Researcher: The target is a DUF177 domain-containing protein from Eubacteriales, possibly just one domain of it. The site combines a helix bearing charged and hydrophobic side chains with nearby strands and loops, and the binder is a nanobody.

Target sequence: MTGCIELIEIDVSRLKNNSGEIKKLNIAVDMPPVLSEVEKIEFDGPVKLDLVLTNVNNTIVVEGDISAKLRLACGNCLDSFTFPVQAEFSETYYNEGREGIEPGEFYTPYNGDKLDLTPEVIKSIFVALPMRVVCRQDCKGLCPTCGRNRNRENCDCAPETIDPRLEMLKKLLPKD

Starting nanobody: EVQLVESGGGLVQAGGSLRLSCVASGIKLDNSLLAWYRQPPGNERDWVATIFSSLINYADSVKGRFTVSRDNAKNTLYLQMNSLEPEDTATYYCWDFEYAIWGQGTLVTVSS

Modelled complex:
Amino acid sequence: MTGCIELIEIDVSRLKNNSGEIKKLNIAVDMPPVLSEVEKIEFDGPVKLDLVLTNVNNTIVVEGDISAKLRLACGNCLDSFTFPVQAEFSETYYNEGREGIEPGEFYTPYNGDKLDLTPEVIKSIFVALPMRVVCRQDCKGLCPTCGRNRNRENCDCAPETIDPRLEMLKKLLPKD
Amino acid sequence: EVQLVESGGGLVQAGGSLRLSCVASGIKLDNSLLAWYRQPPGNERDWVATIFSSLINYADSVKGRFTVSRDNAKNTLYLQMNSLEPEDTATYYCWDFEYAIWGQGTLVTVSS
């Protein structure tokens, strides 16, 4: 659970104590694979962050852009491919050590002199993803009969002809 | 115990509007990665929108007509649906990616 060795931690000891101060970051971070209930997400190269941190009324406002490349399976042909993602980042952090009550919408707690951006970076990348991605616009997909990848191979399979008796059977099966 | 409860569905004529609610318990929505999905009768669930913090992404079929918002004081996620069409008829669900849970759904029927 706590075995993640790739954290996006920023030292904010000076920033948090100086109202109106700005800190600019342009960094690249290697991220471990992220496993969701539905699919495993792997990063192809570092995640690049171009962020501005601003101390506003004893909060830290972090805004900017995230660039990442993901290794995904194509929704049509299932081949692994690299999908570039550009995501916005916009979060406001408050220090729990000063007050226990959140004063505003979208405030995320932090403690001490380090600000961990990792959970919010990951979630910002996920919100930027379409729910289905394809390797290219003209992807031909898989042959429904033999399973061959039509982008790389030709097959002699005829278009599938549905036997009327099989269509009746399909109507009798559960639709899960 | 984490729960999501959808409400606000009903029967509406084409061109009408509805506002759906998803009330959460056991989690705080203000830093959650959440989505709206819908399941038309006899079809699979389709993605509608994803929200995290101030960031929202919509399916092309609903852009400009549907708006996601939230009220953190009420721990509630909203889906405002305008210019409804018969094709929007479905059971609508909210989804939390982190806990991998669905609500029970709320039925929206759009008559022509």

Modeller: Every structure and binding outcome here comes from computation rather than experiment. Numbering is sequential along each chain and follows no antibody scheme. Each trial is compared with the parent, the best design so far.

Researcher: What happens with Asn31Tyr in CDR1 and Ala100Tyr in CDR3?

Modeller: The pair is predicted to weaken binding greatly. In the parent, Asn31 hydrogen-bonds to target Glu120 and, through its own backbone, to target Lys123, while Ala100 rests against target Glu37. The variant has no reliable pose. The large rings may not fit, but neither edit can be blamed alone.

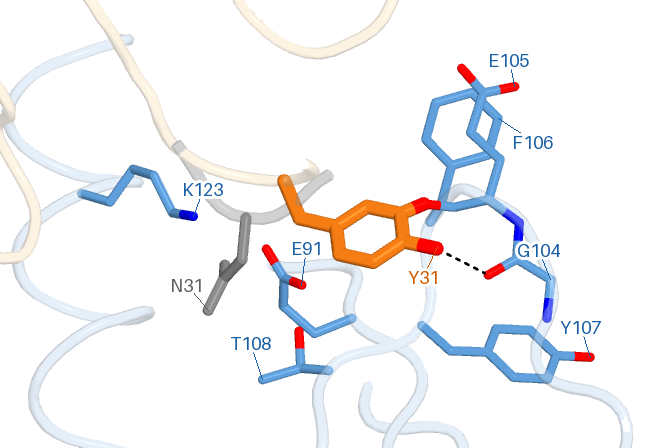
Asn31Tyr near target Phe106, Tyr107 and Lys123, with the old side chain gray, the new one orange and target residues blue. Throughout, dashed lines are the polar contacts of just the one model drawn; the description keeps to bonds found in a majority of the models.

Researcher: And Asn31Gly with Phe52Trp in CDR2?

Modeller: The modelled interface deteriorates sharply, leaving the nanobody's placement uncertain. Binder Phe52 lies against Glu91 on a target strand and Glu120, Lys123, Ser124 and Val127 on the helix. Tryptophan could crowd that spot, while glycine removes a hydrogen-bonding side chain and may loosen CDR1.

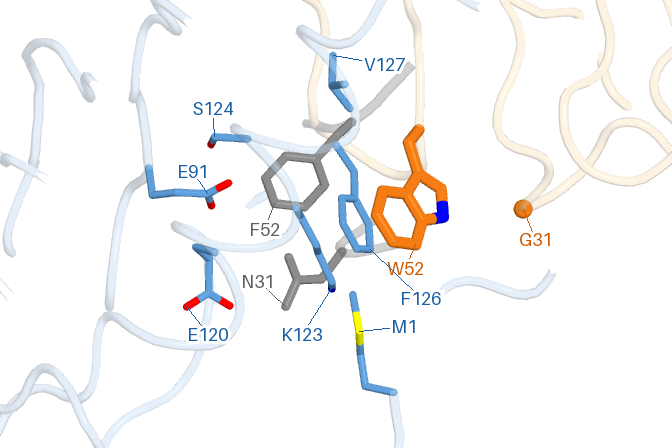
Phe52Trp and Asn31Gly with target Glu91, Glu120, Lys123 and Val127.

Researcher: What does Asp30Arg do in CDR1?

Modeller: It is predicted to strengthen binding and is carried forward. The aspartate only grazes target Phe106 and Tyr107. Arginine forms a salt bridge with target Glu91, packs against Phe106 and hydrogen-bonds to that residue's backbone. A long, positive side chain probably suits this acidic area better than a short, negative one.

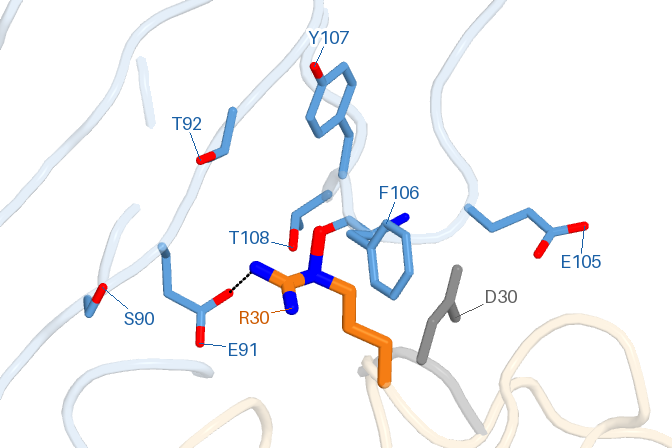
Asp30Arg beside target Glu91, Phe106 and Tyr107.

Researcher: How about Phe52Tyr?

Modeller: That is predicted to be deleterious, so phenylalanine stays. Tyrosine still lies against target Glu120, Lys123 and Val127, and swaps packing on Glu91 for a hydrogen bond. Binder Asn72 gains a bond to the backbone of target Glu105, but binder Glu98 loses its salt bridge with Lys123. That loss, or the cost of burying a hydroxyl, may outweigh the new bonds.

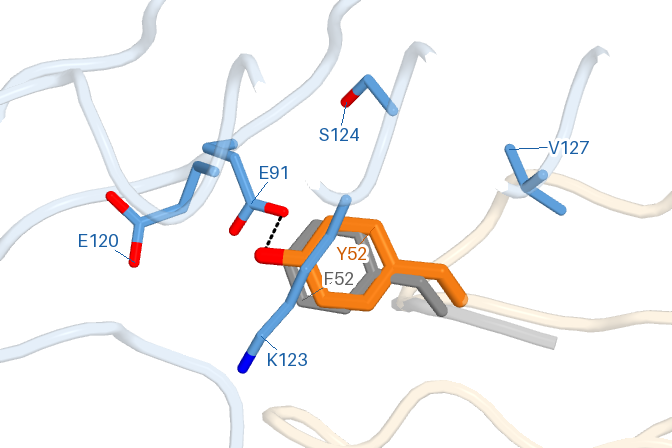
Phe52Tyr among target Glu91, Glu120, Lys123 and Val127.

Researcher: What about Thr50Trp and Ser53Asn, both in CDR2?

Modeller: Together they are predicted to weaken binding severely. The parent's Thr50 sits against target Val127, and its Ser53 hydrogen-bonds to target Glu91. No dependable pose emerges for the variant. Tryptophan may be too bulky beside the helix, though its effect cannot be separated from the asparagine's.

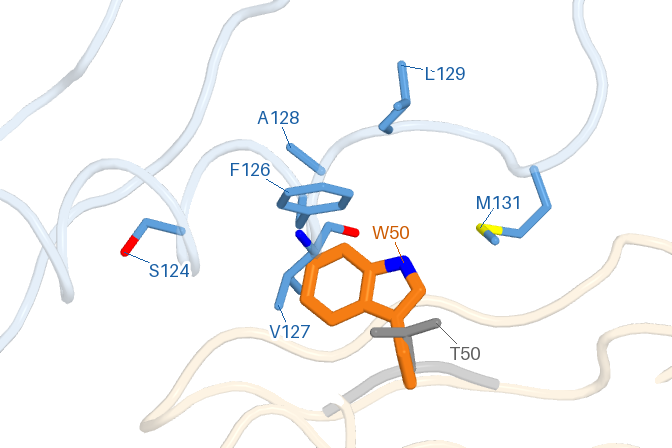
Thr50Trp overlaid on the parent's pose, near target Phe126, Val127 and Met131.

Researcher: How does Phe52Thr fare?

Modeller: It is predicted to be strongly deleterious, with no trustworthy placement. A small, branched threonine probably cannot span the surface that the ring covers, from target Glu91 across to Glu120, Lys123 and Val127.

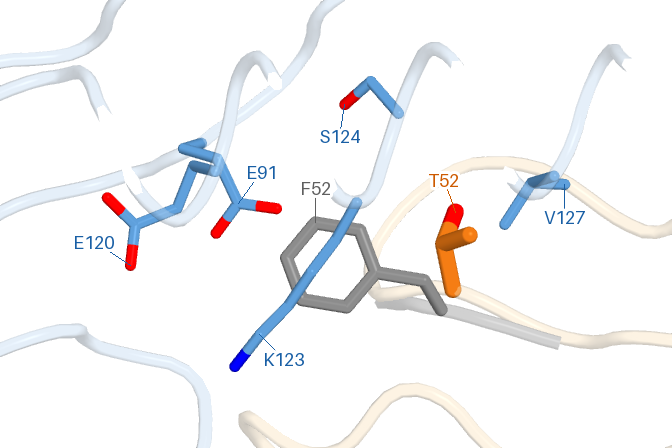
Phe52Thr laid onto the parent's pose, with target Glu91, Glu120, Lys123 and Val127.

Researcher: And Asn57Trp, further along CDR2?

Modeller: The modelled interface deteriorates greatly. Binder Asn57 hydrogen-bonds to the backbone of target Val127 and Leu129, where the helix gives way to a loop. The variant's pose is unresolved, but a bulky indole seems unlikely to reproduce the bonds of a compact amide.

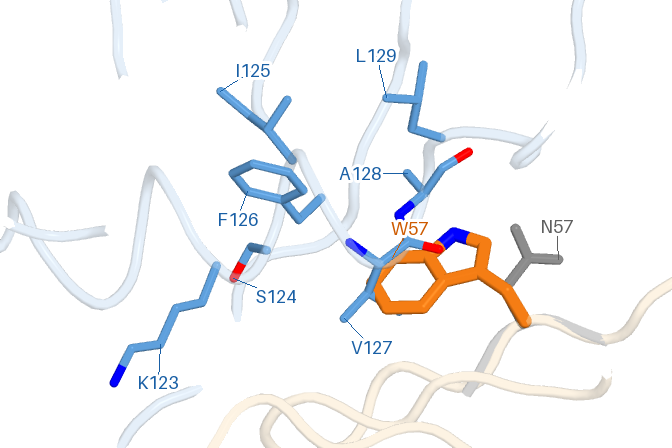
Asn57Trp superimposed on the parent's pose, by target Val127, Ala128 and Leu129.

Researcher: What comes of Thr50Met with Phe97Trp in CDR3?

Modeller: This combination is predicted to weaken binding substantially. In the parent, Thr50 touches target Val127 and Phe97 touches target Val38, whereas the variant cannot be placed reliably. Both edits enlarge side chains already in contact, so crowding at either is plausible.

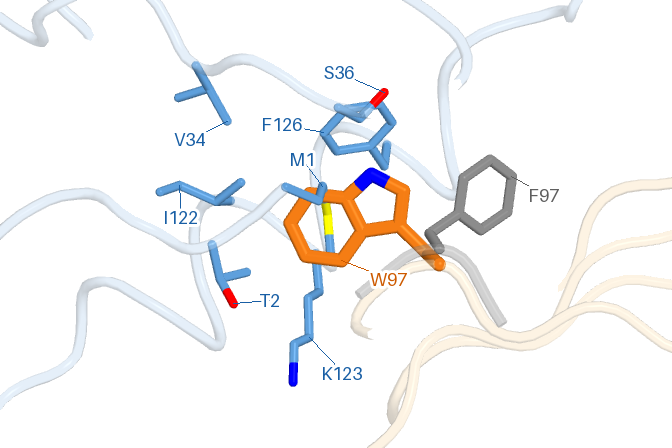
Phe97Trp overlaid on the parent's pose, with target Ser36, Ile122, Lys123 and Phe126.

Researcher: What does Phe52Leu give?

Modeller: Leucine is predicted to be highly deleterious and yields no convincing pose. Hydrophobicity alone seems insufficient to replace the ring's contacts with target Glu91 and the helix. Taken with tyrosine and threonine, this suggests a preference for a flat, nonpolar ring of phenylalanine's size.

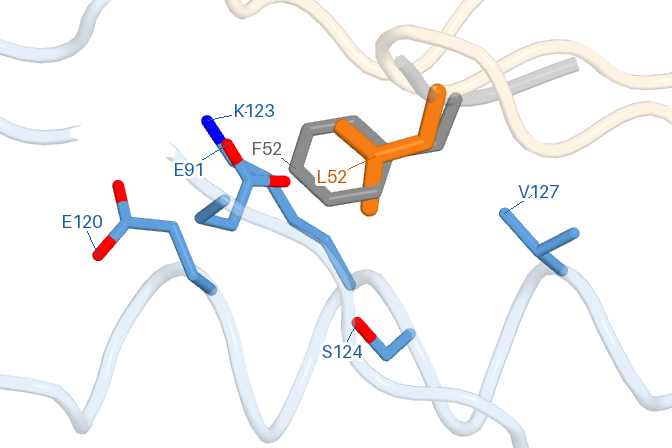
Phe52Leu amid target Glu91, Glu120, Lys123 and Val127.

Researcher: And Glu98Asp in CDR3?

Modeller: The modelled interface improves greatly, making this the new parent. Aspartate, one methylene shorter, keeps the salt bridge with target Lys123 and also packs against it. The pose shifts, so that binder Tyr37, Phe52 and Trp95 gain contact with target Val38, Ser124 and Ser36, respectively. Binder Leu55 leaves target Ser124, and binder Ala100 loses its packing on target Glu37. The shorter link may let the whole nanobody settle more favorably.

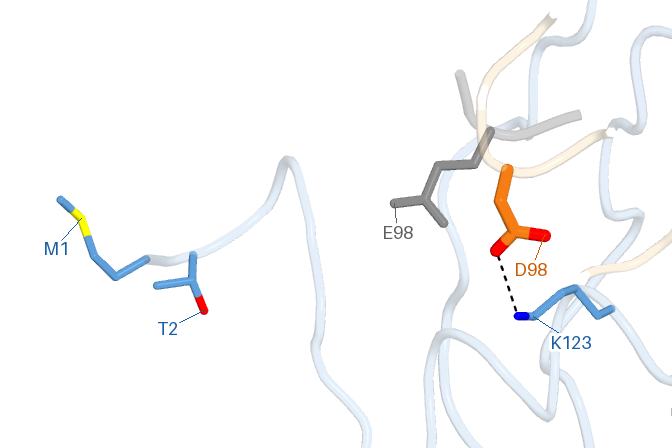
Glu98Asp next to target Lys123.

Researcher: What about Ile56Leu and Asn57Asp in CDR2?

Modeller: They are predicted to weaken binding drastically, and the pose becomes uncertain. Binder Ile56 only brushes target Val127, while binder Asn57 hydrogen-bonds to its backbone. Aspartate's charged side chain cannot donate a hydrogen bond to a backbone carbonyl, a possible cause that this paired trial does not isolate.

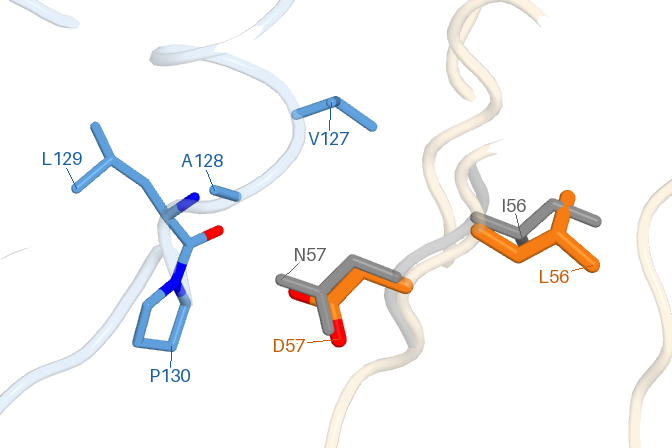
Asn57Asp and Ile56Leu laid onto the parent's pose, near target Val127, Leu129 and Pro130.

Researcher: How do Ser53Lys and Ser54Arg behave in that loop?

Modeller: The pair is predicted to be beneficial, and both join the parent. Where Ser53 hydrogen-bonds to target Glu91, lysine makes a salt bridge. It also packs against target Glu91 and Phe106, and hydrogen-bonds to target Thr108 and the Phe106 backbone. Binder Ser54 has no consistent partner, whereas arginine reaches Phe106. Length and positive charge appear to suit this patch, though each edit's share is unknown.

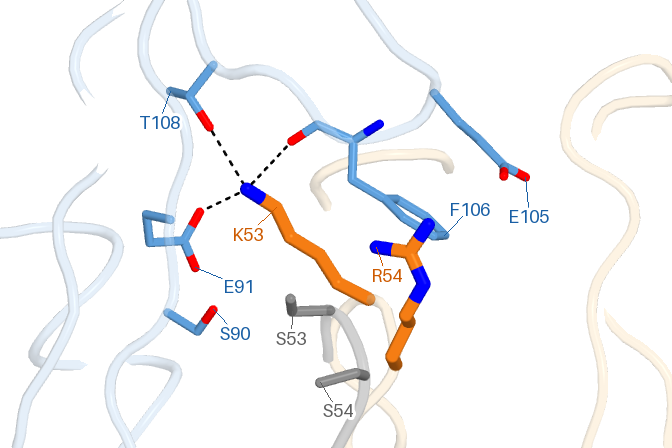
Ser53Lys and Ser54Arg with target Glu91, Phe106 and Thr108.

Researcher: What happens with Asn31Arg?

Modeller: It is predicted to weaken binding and is dropped. In this parent, Asn31 hydrogen-bonds to the backbone of target Tyr107. Arginine gives that up to lie against target Thr108 and Pro109, keeping its own backbone bond to target Lys123. The new packing may not repay the lost polar contact.

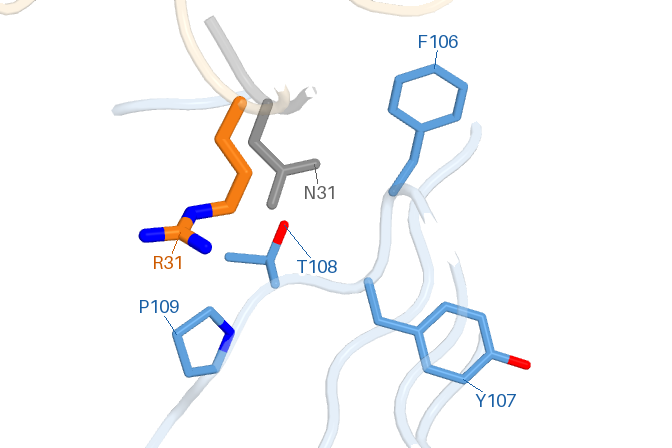
Asn31Arg alongside target Tyr107, Thr108 and Pro109.

Researcher: And Arg30Ile in CDR1 with Trp95Phe in CDR3?

Modeller: The result is predicted to be neutral, so the parent stands. Its Arg30 now hydrogen-bonds to the target backbone at Gly104, Glu105 and Tyr107, while isoleucine instead packs against Glu105 and Phe106. Binder Trp95 covers target Ser36, Val38 and Phe126, whereas phenylalanine meets Glu37 and Val38. Binder Phe97 gains contact with Val38, but it and binder Asp98 stop packing against target Lys123. These gains and losses may roughly cancel.

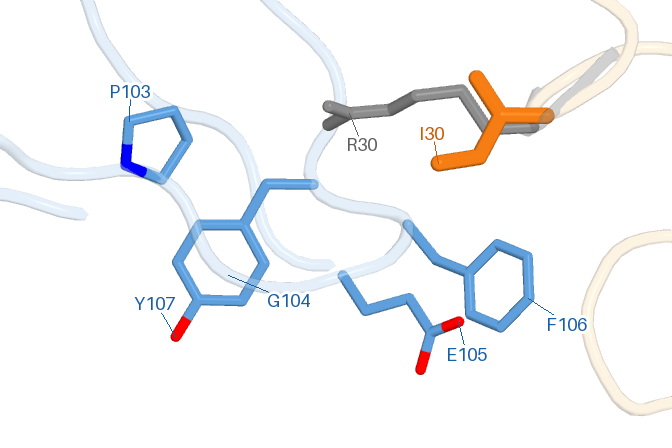
Arg30Ile by target Gly104, Glu105, Phe106 and Tyr107.

Researcher: What does Ala100Gly do?

Modeller: The modelled interface is essentially unchanged, and alanine stays. Either residue only skims target Glu37, so the methyl group probably contributes little in this pose.

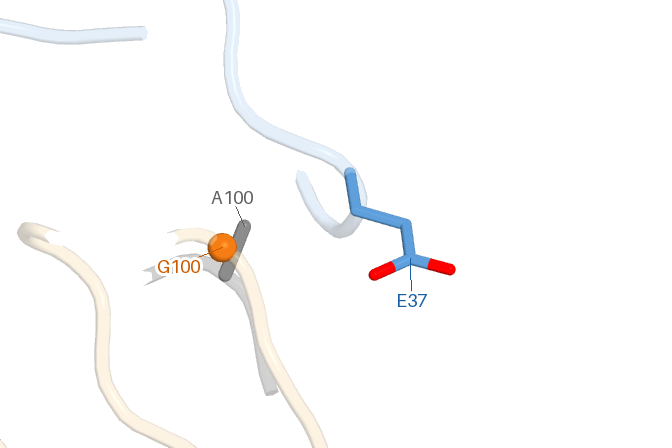
Ala100Gly near target Glu37.

Researcher: How about Asn31Arg together with Ile56Thr?

Modeller: This pair is predicted to be neutral and is not kept. Arginine again trades the bond to target Tyr107 for packing on Thr108 and Pro109, and threonine, like isoleucine, hardly reaches target Val127. Binder Lys53 exchanges its hydrogen bonds to target Phe106 and Thr108 for one to the backbone of target Ser90, and binder Trp95 leaves target Phe126. Since Asn31Arg alone is predicted to be deleterious, Ile56Thr may compensate, but the contacts do not explain how.

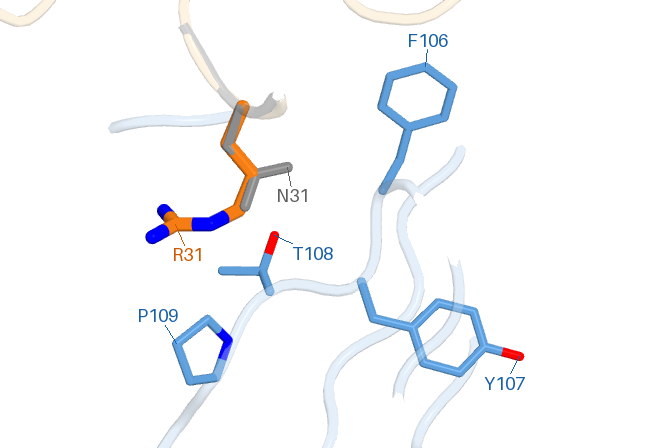
Asn31Arg with target Phe106, Tyr107, Thr108 and Pro109.

Researcher: Which design is best overall?

Modeller: The one carrying Asp30Arg, Ser53Lys, Ser54Arg and Glu98Asp. Its interface is modelled with confidence, and it is predicted to bind far better than the start.

Final nanobody: EVQLVESGGGLVQAGGSLRLSCVASGIKLRNSLLAWYRQPPGNERDWVATIFKRLINYADSVKGRFTVSRDNAKNTLYLQMNSLEPEDTATYYCWDFDYAIWGQGTLVTVSS

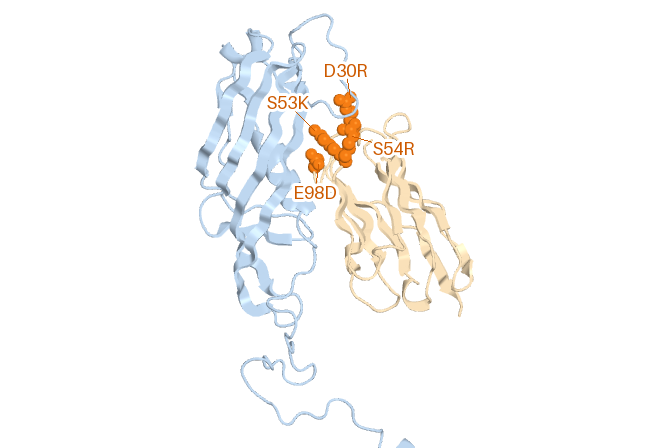
The whole final complex, with the target pale blue, the binder pale orange and the side chains that differ from the start as orange spheres.

Researcher: What does this target want from a binder?

Modeller: The predictions favor close packing on the target helix around Lys123, Phe126 and Val127, supplied by binder Leu33, Thr50, Phe52, Leu55 and Phe97, with phenylalanine preferred at 52. Beside these, they favor a short acid at binder position 98 for target Lys123, and asparagines at 31 and 57 to bond with the target backbone. Binder aromatics extend the interface, with Tyr37, Trp95 and Trp102 on target Val38, and Trp47 on target Pro130 and Met131.

Toward target Glu91 and the Phe106 loop, they favor long, positive side chains at binder position 30 and at 53 and 54 together, although isoleucine at 30 is tolerated alongside Trp95Phe. They argue against replacing binder Phe52, placing tryptophan at 57 or adding arginine alone at 31. Bulk at binder position 50 and an acid at 57 also look risky, though that evidence comes only from paired edits.